Side-chain swaps in a minibinder against a phage-type beta-lactam repressor

The target was the protein annotated as "Transcriptional regulator, beta-lactams repressor Phage-type", or possibly one domain of it.

Target sequence: MLNKKLPDSEFKIMKYIWNTGYKTVISKDVADEMEKIYKWKQTTTLTLLLRLTKRGFLASQKIGKHTHYTILIKEKEYLKSETKKLFGGLHNNPLSQLISKLHDKEEVSIDKIDALEKWLRSLQEDEE

Starting binder sequence: QSEEALRQEIQPGIDLVREITDDEEIVEEFRSLLMNGLRKLAREFYGVTSPDEAYEAAAKIVRRLLSN

Predicted starting complex, target first:
């Protein structure tokens, strides 16, 4: 399997969690929102949170009577990984070939080609 | 138009290509490859089916990826 994205229902939960602005959310809050928006039963949401934890998107911890989930993969990190799969995969990537053509055809512009490559990397990787 | 929204979001990259070359065929090839890939990402990632939705979702992806 070449490209795997989050299943739609798991992505809907992560999209809510990422948009809260908090590092940690409570299972009850997530379940209440999913019931409000999508009419999902609480047990459905709890099952999906477990799957997200197993996939490494969340870490769970019981605190009192409630399970808390901490974000392990930020939204921007996930999107950059998916963008990299589309643009930065195997050699023979058409975009990489076009950049190589610019290198060969244009006489000078090492700085400008570096700027272009840096811009493209901002879509695909965290800058170091 | 929805296509224009995506064009505007990737314009900084297109501007950089134009600083390197005057060859408009190369500039448009670069633009086409980038826009098509981002629309494919939007379809696969968000499950959108219409072309207009794919352009809008792609524009949102770029905004999120380039924001701090």
């Amino acid at each position: 399997m070449l490209n795997k994205k989050l299943p739609d229902s798991e992505f809907k939960i992560m999209k809510y969690i990422w948009n809260t602005g908090y590092k940690t959310v409570i299972s009850k809050d997530v379940a209440d929102e999913m019931e409000k928006i999508y009419k999902w039963k609480q047990t459905t949401t709890l099952t999906l949170l477990l799957r997200l934890t197993k996939r490494g998107f969340l870490a769970s911890q019981k605190i009192g009577k409630h399970t808390h989930y901490t974000i392990l993969i930020k939204e921007k990190e996930y999107l950059k990984s998916e963008t990299k799969k589309l643009f930065g995969g195997l050699h023979n990537n058409p975009l990489s070939q076009l950049i190589s053509k610019l290198h060969d055809k244009e006489e000078v512009s090492i700085d400008k080609i570096d700027a272009l490559e840096k811009w493209l990397r901002s879509l695909q990787e965290d800058e170091e | 138009q929805s296509e224009e929204a995506l064009r505007q979001e990737i314009q900084p990259g297109i501007d950089l290509v134009r600083e390197i070359t005057d060859d408009e065929e190369i500039v448009e090839e670069f633009r086409s490859l980038l826009m098509n890939g981002l629309r494919k990402l939007a379809r696969e990632f968000y499950g959108v089916t219409s072309p207009d939705e794919a352009y809008e979702a792609a524009a949102k992806i770029v905004r999120r990826l380039l924001s701090n």

All structures and binding changes described here were computed from predicted interfaces, and none was measured.

1. The first mutant carried Leu66→Gln in the binder's third helix, where the leucine lay against target Ser122 and Leu123. It scored level with the starting design, which remained the reference, the best design so far. Glutamine kept the Leu123 contact and hydrogen-bonded to Ser122, suggesting an even trade of nonpolar surface for a polar interaction.

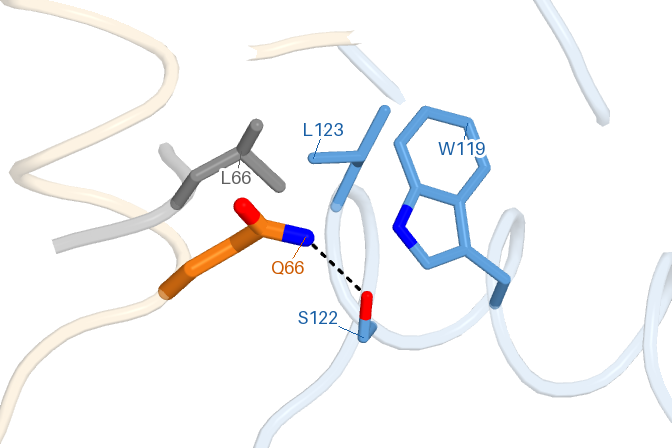
Leu66→Gln beside target Trp119, Ser122 and Leu123, with the old side chain gray, the new one orange and target residues blue. The close-ups each come from a single predicted structure, whose polar contacts are dashed; the text counts only contacts that most of the models share.

2. The swap Leu65→Ile altered the neighboring binder residue, which rested on target Leu79, Lys80 and Leu123. The calculation showed no preference, and leucine stayed. Isoleucine reached the same residues, so this patch appeared to accept either branching pattern in a hydrophobic side chain of this size.

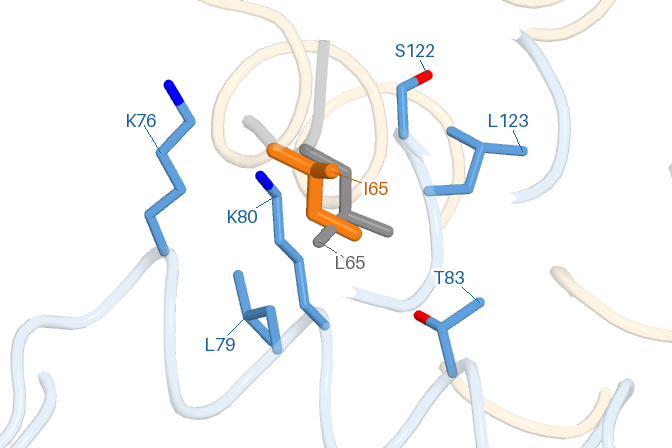
Leu65→Ile among target residues including Leu79, Lys80 and Leu123.

3. In the binder's first helix, Gly13→Lys replaced a residue that only grazed target Leu116 and Trp119. The predicted loss was large, and the swap was dropped. The mutant could not be placed reliably on the target. Glycine may have allowed a close approach that left no room for a long, charged side chain.

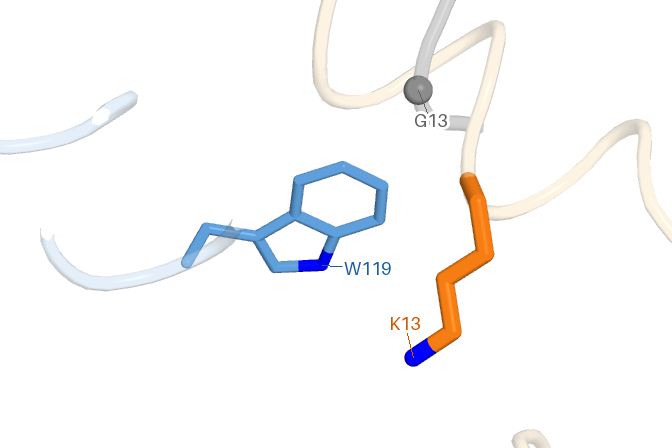
Gly13→Lys next to target Trp119.

4. Glu44→Ala shortened a residue in the binder's second helix whose backbone hydrogen-bonded to target Lys5. Predicted binding was essentially unchanged, and the reference stood. The hydrogen bond survived, as expected for an interaction made through the main chain, which probably explained why the acidic side chain was dispensable.

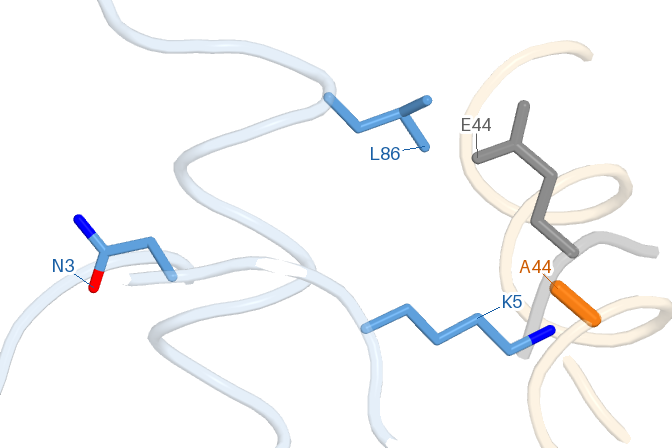
Glu44→Ala with target Asn3, Lys5 and Leu86.

5. Also in the second helix, Leu38→Phe changed a residue that contacted target Phe87. This mutant scored above the reference and replaced it. Phenylalanine retained the Phe87 contact and extended to target Thr83 and Leu123, although binder Leu41 eased away from target Leu86. The larger ring probably filled a mostly hydrophobic space that leucine had only partly occupied.

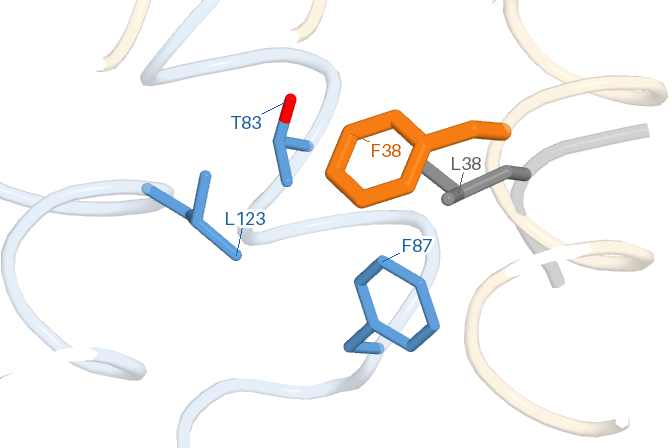
Leu38→Phe with target Thr83, Phe87 and Leu123.

6. Arg64→Phe, in the third helix, replaced an arginine that lay against target Glu75 and formed a salt bridge with it. The swap was predicted to strengthen binding and was carried forward. Phenylalanine packed against target Glu75, Lys76 and Leu79, and its backbone hydrogen-bonded to Lys76. Binder Ser67 also gained a hydrogen bond to that lysine, while binder Thr21 lost its hold on target Glu106. Charged residues have nonpolar stems, and covering these together with Leu79 apparently outweighed the salt bridge.

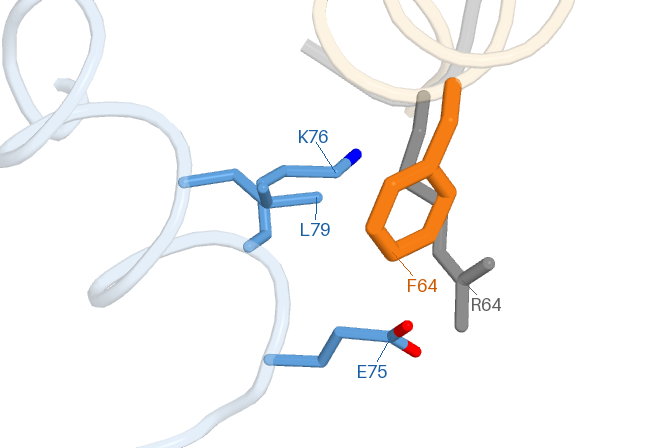
Arg64→Phe beside target Glu75, Lys76 and Leu79.

7. The next mutant combined Pro12→Ala and Ile20→Glu in the first helix with Asp23→Trp in the following loop. On the target, the proline had touched Trp119, the isoleucine had nestled among Leu102, Lys112, Ile113 and Leu116, and the aspartate had formed a salt bridge with Lys105. The combination was strongly disfavored by the calculation and was discarded. No dependable binding arrangement emerged. Burying a charge at position 20 was a plausible cause, but the swaps were not tested separately.

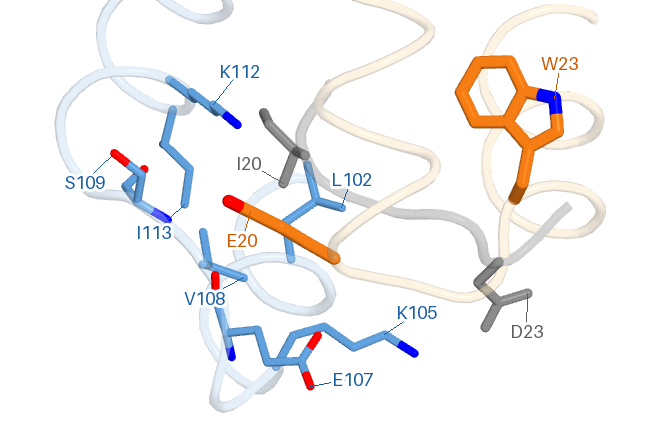
Ile20→Glu and Asp23→Trp laid onto the reference pose, near target Leu102, Lys105, Lys112 and Ile113.

8. Leu33→Glu put a charge in the second helix where leucine contacted target Phe87, Pro94, Leu95 and Leu98. There was neither a predicted gain nor a loss, and leucine was retained. Glutamate touched only Pro94. The contacts did not explain why giving up this hydrophobic packing cost so little.

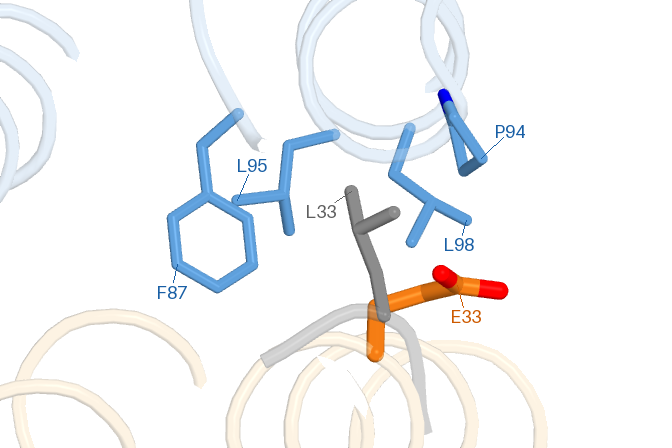
Leu33→Glu with target Phe87, Pro94, Leu95 and Leu98.

9. Leu65→Ile recurred, now alongside binder Phe38 and Phe64, with the leucine still resting on target Leu79, Lys80 and Leu123. The mutant again scored on a par with the reference and was not adopted. Isoleucine preserved those contacts, and binder Leu66 picked up target Ser122. The two isomers seemed interchangeable in this setting too.

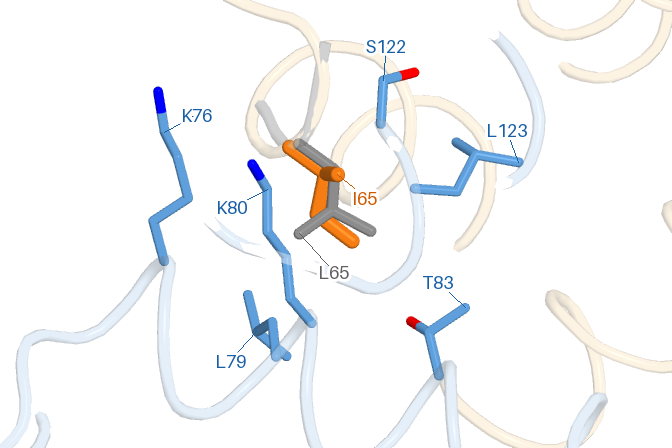
Leu65→Ile near target Lys76, Leu79, Lys80, Ser122 and Leu123.

10. Glu19→Trp and Ile20→Glu in the first helix came together with Phe64→Asp in the third. The glutamate had touched target Lys112, the isoleucine target Leu102, Lys112, Ile113 and Leu116, and the phenylalanine target Glu75, Lys76 and Leu79. The mutant scored far below the reference and was set aside. Binder Trp19 still met target Lys112, while Glu20 exchanged target Leu116 for Val108. Binder Asp64 kept only the backbone hydrogen bond to target Lys76. Either new carboxylate could have been costly, since each displaced a well-packed hydrophobic group.

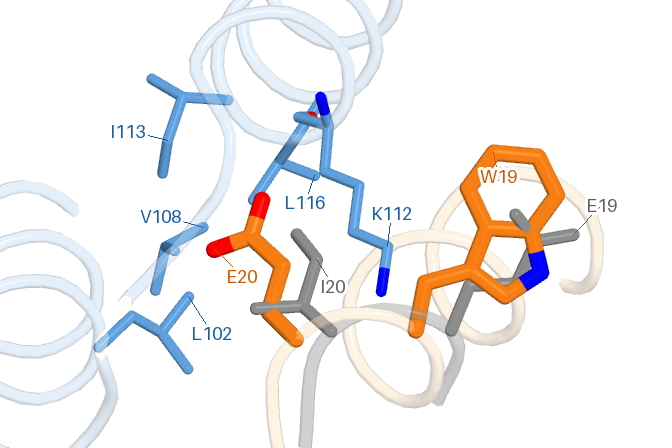
Ile20→Glu and Glu19→Trp with target Leu102, Val108, Lys112, Ile113 and Leu116.

11. Ile26→Glu, Phe45→Tyr and Tyr46→Phe all fell in the second helix. On the target, the isoleucine had only brushed Lys101, Leu102 and Lys105, the phenylalanine had contacted Lys5, Phe11, Tyr78 and Glu82, and the tyrosine had leaned on Phe11 and Lys15. The result was a predicted gain, and all three swaps entered the reference. Binder Glu26 touched target Leu98 and took over the salt bridge to target Lys105 from binder Asp23. Binder Tyr45 packed among target Phe11, Glu75, Tyr78 and Leu79 and hydrogen-bonded to Glu75, whereas binder Phe46 scarcely reached target Lys15. The new polar interactions may have contributed, though no single swap could be credited.

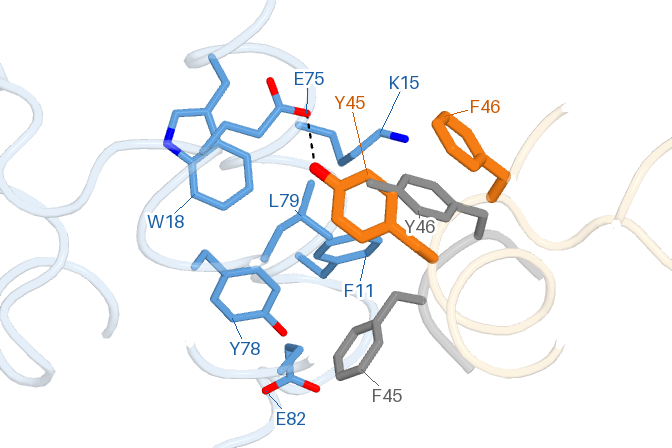
Phe45→Tyr and Tyr46→Phe near target Phe11, Lys15, Glu75, Tyr78 and Leu79.

12. Leu41→Ile altered a second-helix residue in only marginal contact with target Leu79, Glu82, Thr83 and Leu86. Predicted binding held steady, so the reference was kept. Isoleucine settled against Thr83 and Leu86, and binder Tyr45 reached target Trp18, but this extra packing evidently added little.

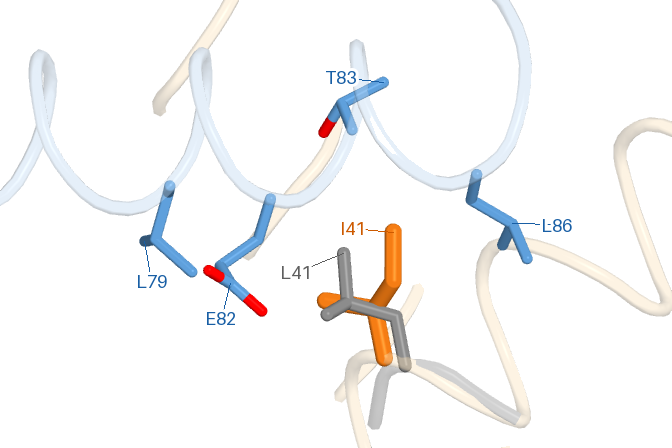
Leu41→Ile with target Leu79, Glu82, Thr83 and Leu86.

13. In the first helix, Leu16→Tyr replaced a residue seated on target Ala115, Leu116 and Trp119. The swap was predicted to weaken binding greatly and was rejected. Tyrosine met the same residues, but the second helix lost contacts: binder Glu26 with target Leu98, binder Leu34 with target Leu95, and the salt bridge from binder Glu29 to target Lys101. The bulkier ring may have acted as a wedge, shifting the binder on the target surface.

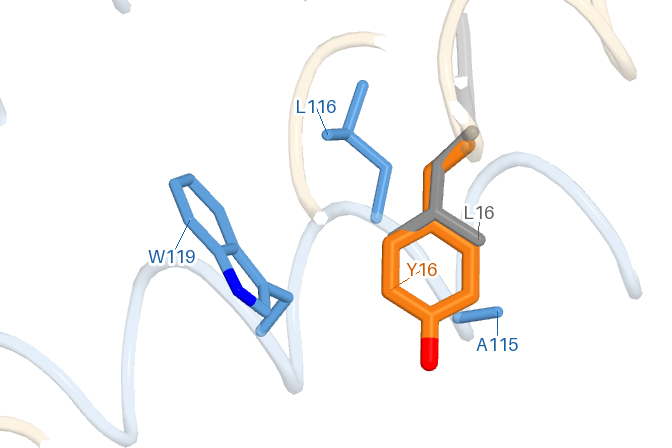
Leu16→Tyr beside target Ala115, Leu116 and Trp119.

14. Ile10→Leu changed a first-helix residue that just skimmed target Trp119. The calculation rated the two designs about equally, and isoleucine stayed. Leucine made fuller contact with Trp119, while the salt bridge between binder Glu29 and target Lys101 disappeared. These effects may have cancelled, or both may have been minor.

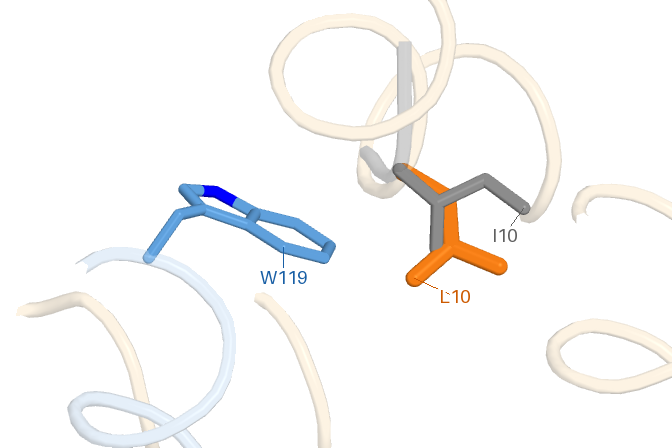
Ile10→Leu next to target Trp119.

15. Glu26→Ile, Tyr45→Phe and Phe64→Arg returned three binder positions to their starting residues. The glutamate had engaged target Leu98 and Lys105, the tyrosine target Phe11, Glu75, Tyr78 and Leu79, and the phenylalanine target Glu75, Lys76 and Leu79. A large predicted loss followed, leaving the reference in place. Binder Ile26 touched target Leu102 but could form no salt bridge, and Phe45 lacked the hydrogen bond to target Glu75. Binder Arg64 paired with Glu75 and touched Leu79 but let go of Lys76. This agreed with the gains in mutants 6 and 11, without showing each reversal's share.

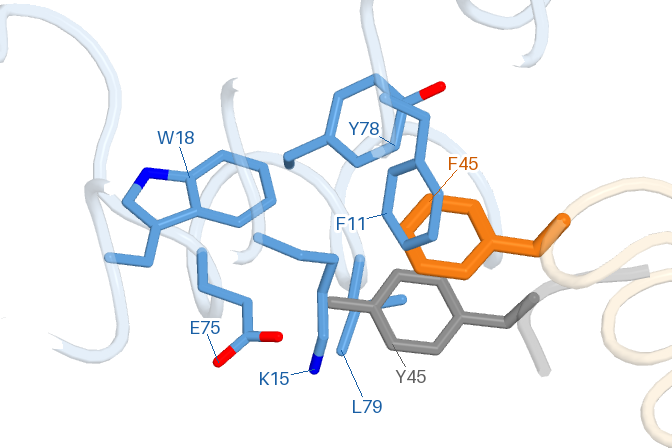
Tyr45→Phe among target Phe11, Trp18, Glu75, Tyr78 and Leu79.

16. Tyr45→Phe was next combined with Ile10→Val and Gln11→Asp in the first helix. The tyrosine had sat by target Phe11, Tyr78 and Leu79 while bonding to Glu75; the isoleucine had grazed target Trp119, and the glutamine had no consistent partner. The mutant scored below the reference and was not kept. Binder Val10 and Asp11 remained as peripheral as their predecessors, while Phe45 moved to contact target Lys5, Tyr78 and Glu82 without the hydrogen bond. Loss of the hydroxyl was the most visible explanation, although valine and aspartate, both relatively poor helix formers, could also have contributed.

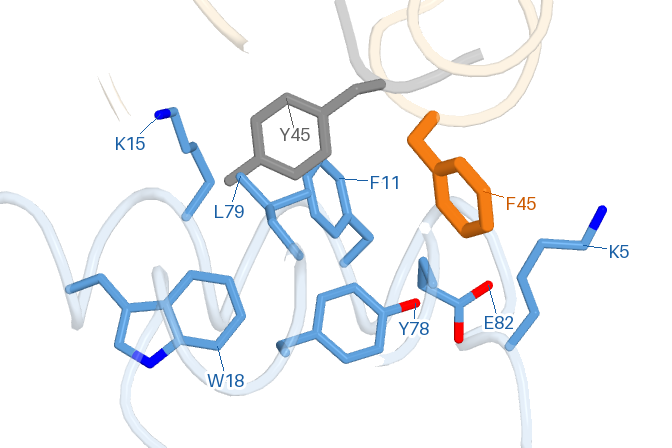
Tyr45→Phe near target Lys5, Phe11, Tyr78, Leu79 and Glu82.

17. Val17→Ile slightly enlarged a first-helix residue that touched target Leu116. The swap was neutral in the calculation, and valine was retained. Isoleucine additionally reached target Leu102, while binder Leu34 lost target Leu95. There seemed to be room for the extra carbon, but no net benefit from it.

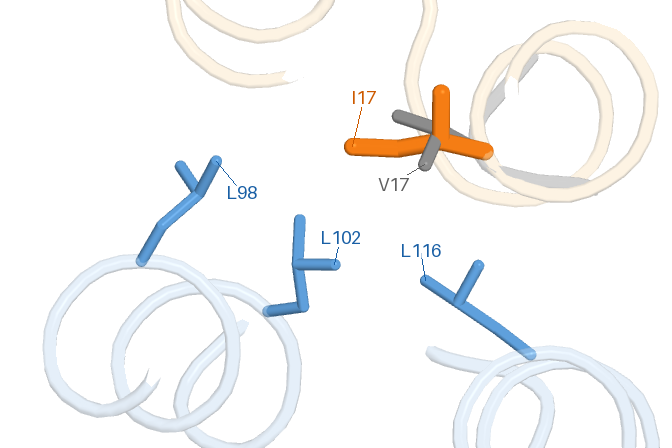
Val17→Ile with target Leu98, Leu102 and Leu116.

18. Ile10→Gln introduced a polar amide where the binder lightly touched target Trp119. The calculation strongly disfavored it, and the reference was unchanged. No trustworthy model of the complex was obtained, and so faint an original contact did not explain the size of the loss. Since leucine had been tolerated and the valine-containing mutant still docked, a hydrophobic residue here may have supported the binder's own fold.

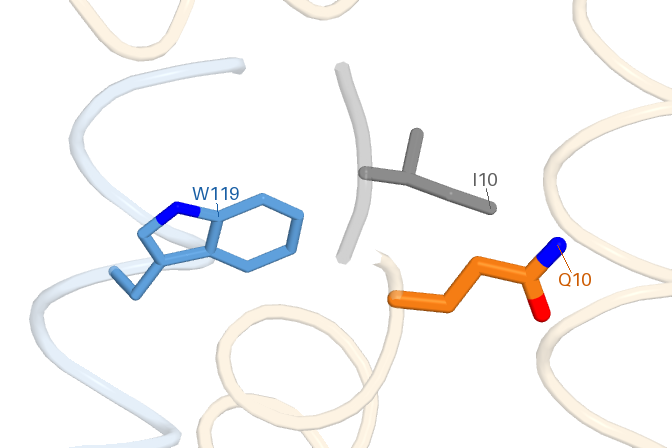
Ile10→Gln laid onto the reference pose beside target Trp119.

19. Phe46→Asp replaced a second-helix ring that made only glancing contact with target Lys15. The mutant scored about the same as the reference and was not adopted. Aspartate formed a salt bridge with Lys15, perhaps too exposed to water to offer a net advantage.

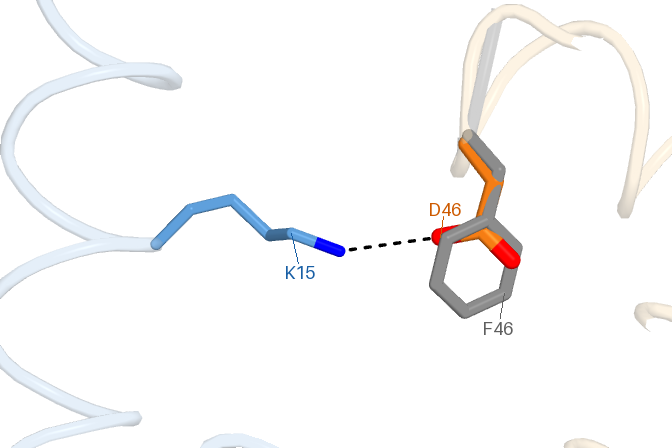
Phe46→Asp next to target Lys15.

The best design overall was mutant 11, which carried Ile26→Glu, Leu38→Phe, Phe45→Tyr, Tyr46→Phe and Arg64→Phe. It scored far above the starting design, and its interface was predicted with confidence.

Final binder sequence: QSEEALRQEIQPGIDLVREITDDEEEVEEFRSLLMNGFRKLAREYFGVTSPDEAYEAAAKIVRFLLSN

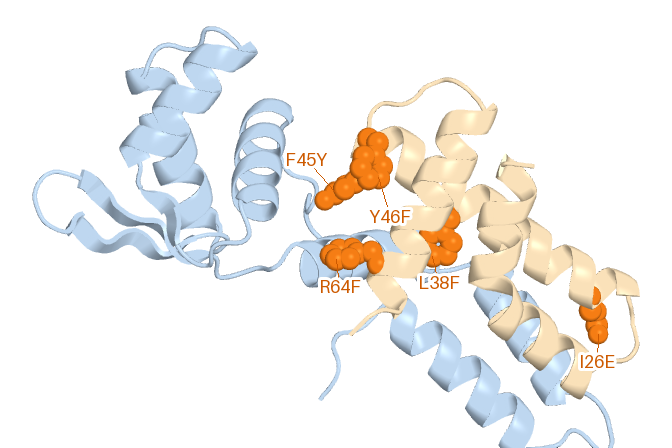
The whole final complex, with the target pale blue, the binder pale orange and side chains that differ from the start shown as orange spheres.

Taken together, the predictions favored a broad hydrophobic face spread over all three binder helices. Binder Leu16, Val17, Ile20, Phe30 and Leu34 covered the target surface around Leu95, Leu102, Leu116 and Trp119. The clearest predicted gains, each isolated by a single swap, came from phenylalanine at binder position 38, between target Thr83, Phe87 and Leu123, and at position 64, against target Glu75, Lys76 and Leu79. Tyrosine at position 45, bonding to target Glu75, and glutamate at position 26, pairing with target Lys105, were favored as part of a group, with further indirect support for the tyrosine.

The calculation was least tolerant in the binder's first helix. It preferred glycine to lysine at position 13, leucine to tyrosine at 16, and isoleucine or leucine to glutamine at 10. Both mutants with glutamate at position 20 scored far lower, though each carried other swaps. By contrast, the single swaps at binder positions 17, 33, 41, 44, 46, 65 and 66 made little difference, even when they added a hydrogen bond or salt bridge. The predictions thus favored aromatic rings at positions 38, 45 and 64, with the contact face of the first helix kept largely aliphatic and free of new charges or bulky rings.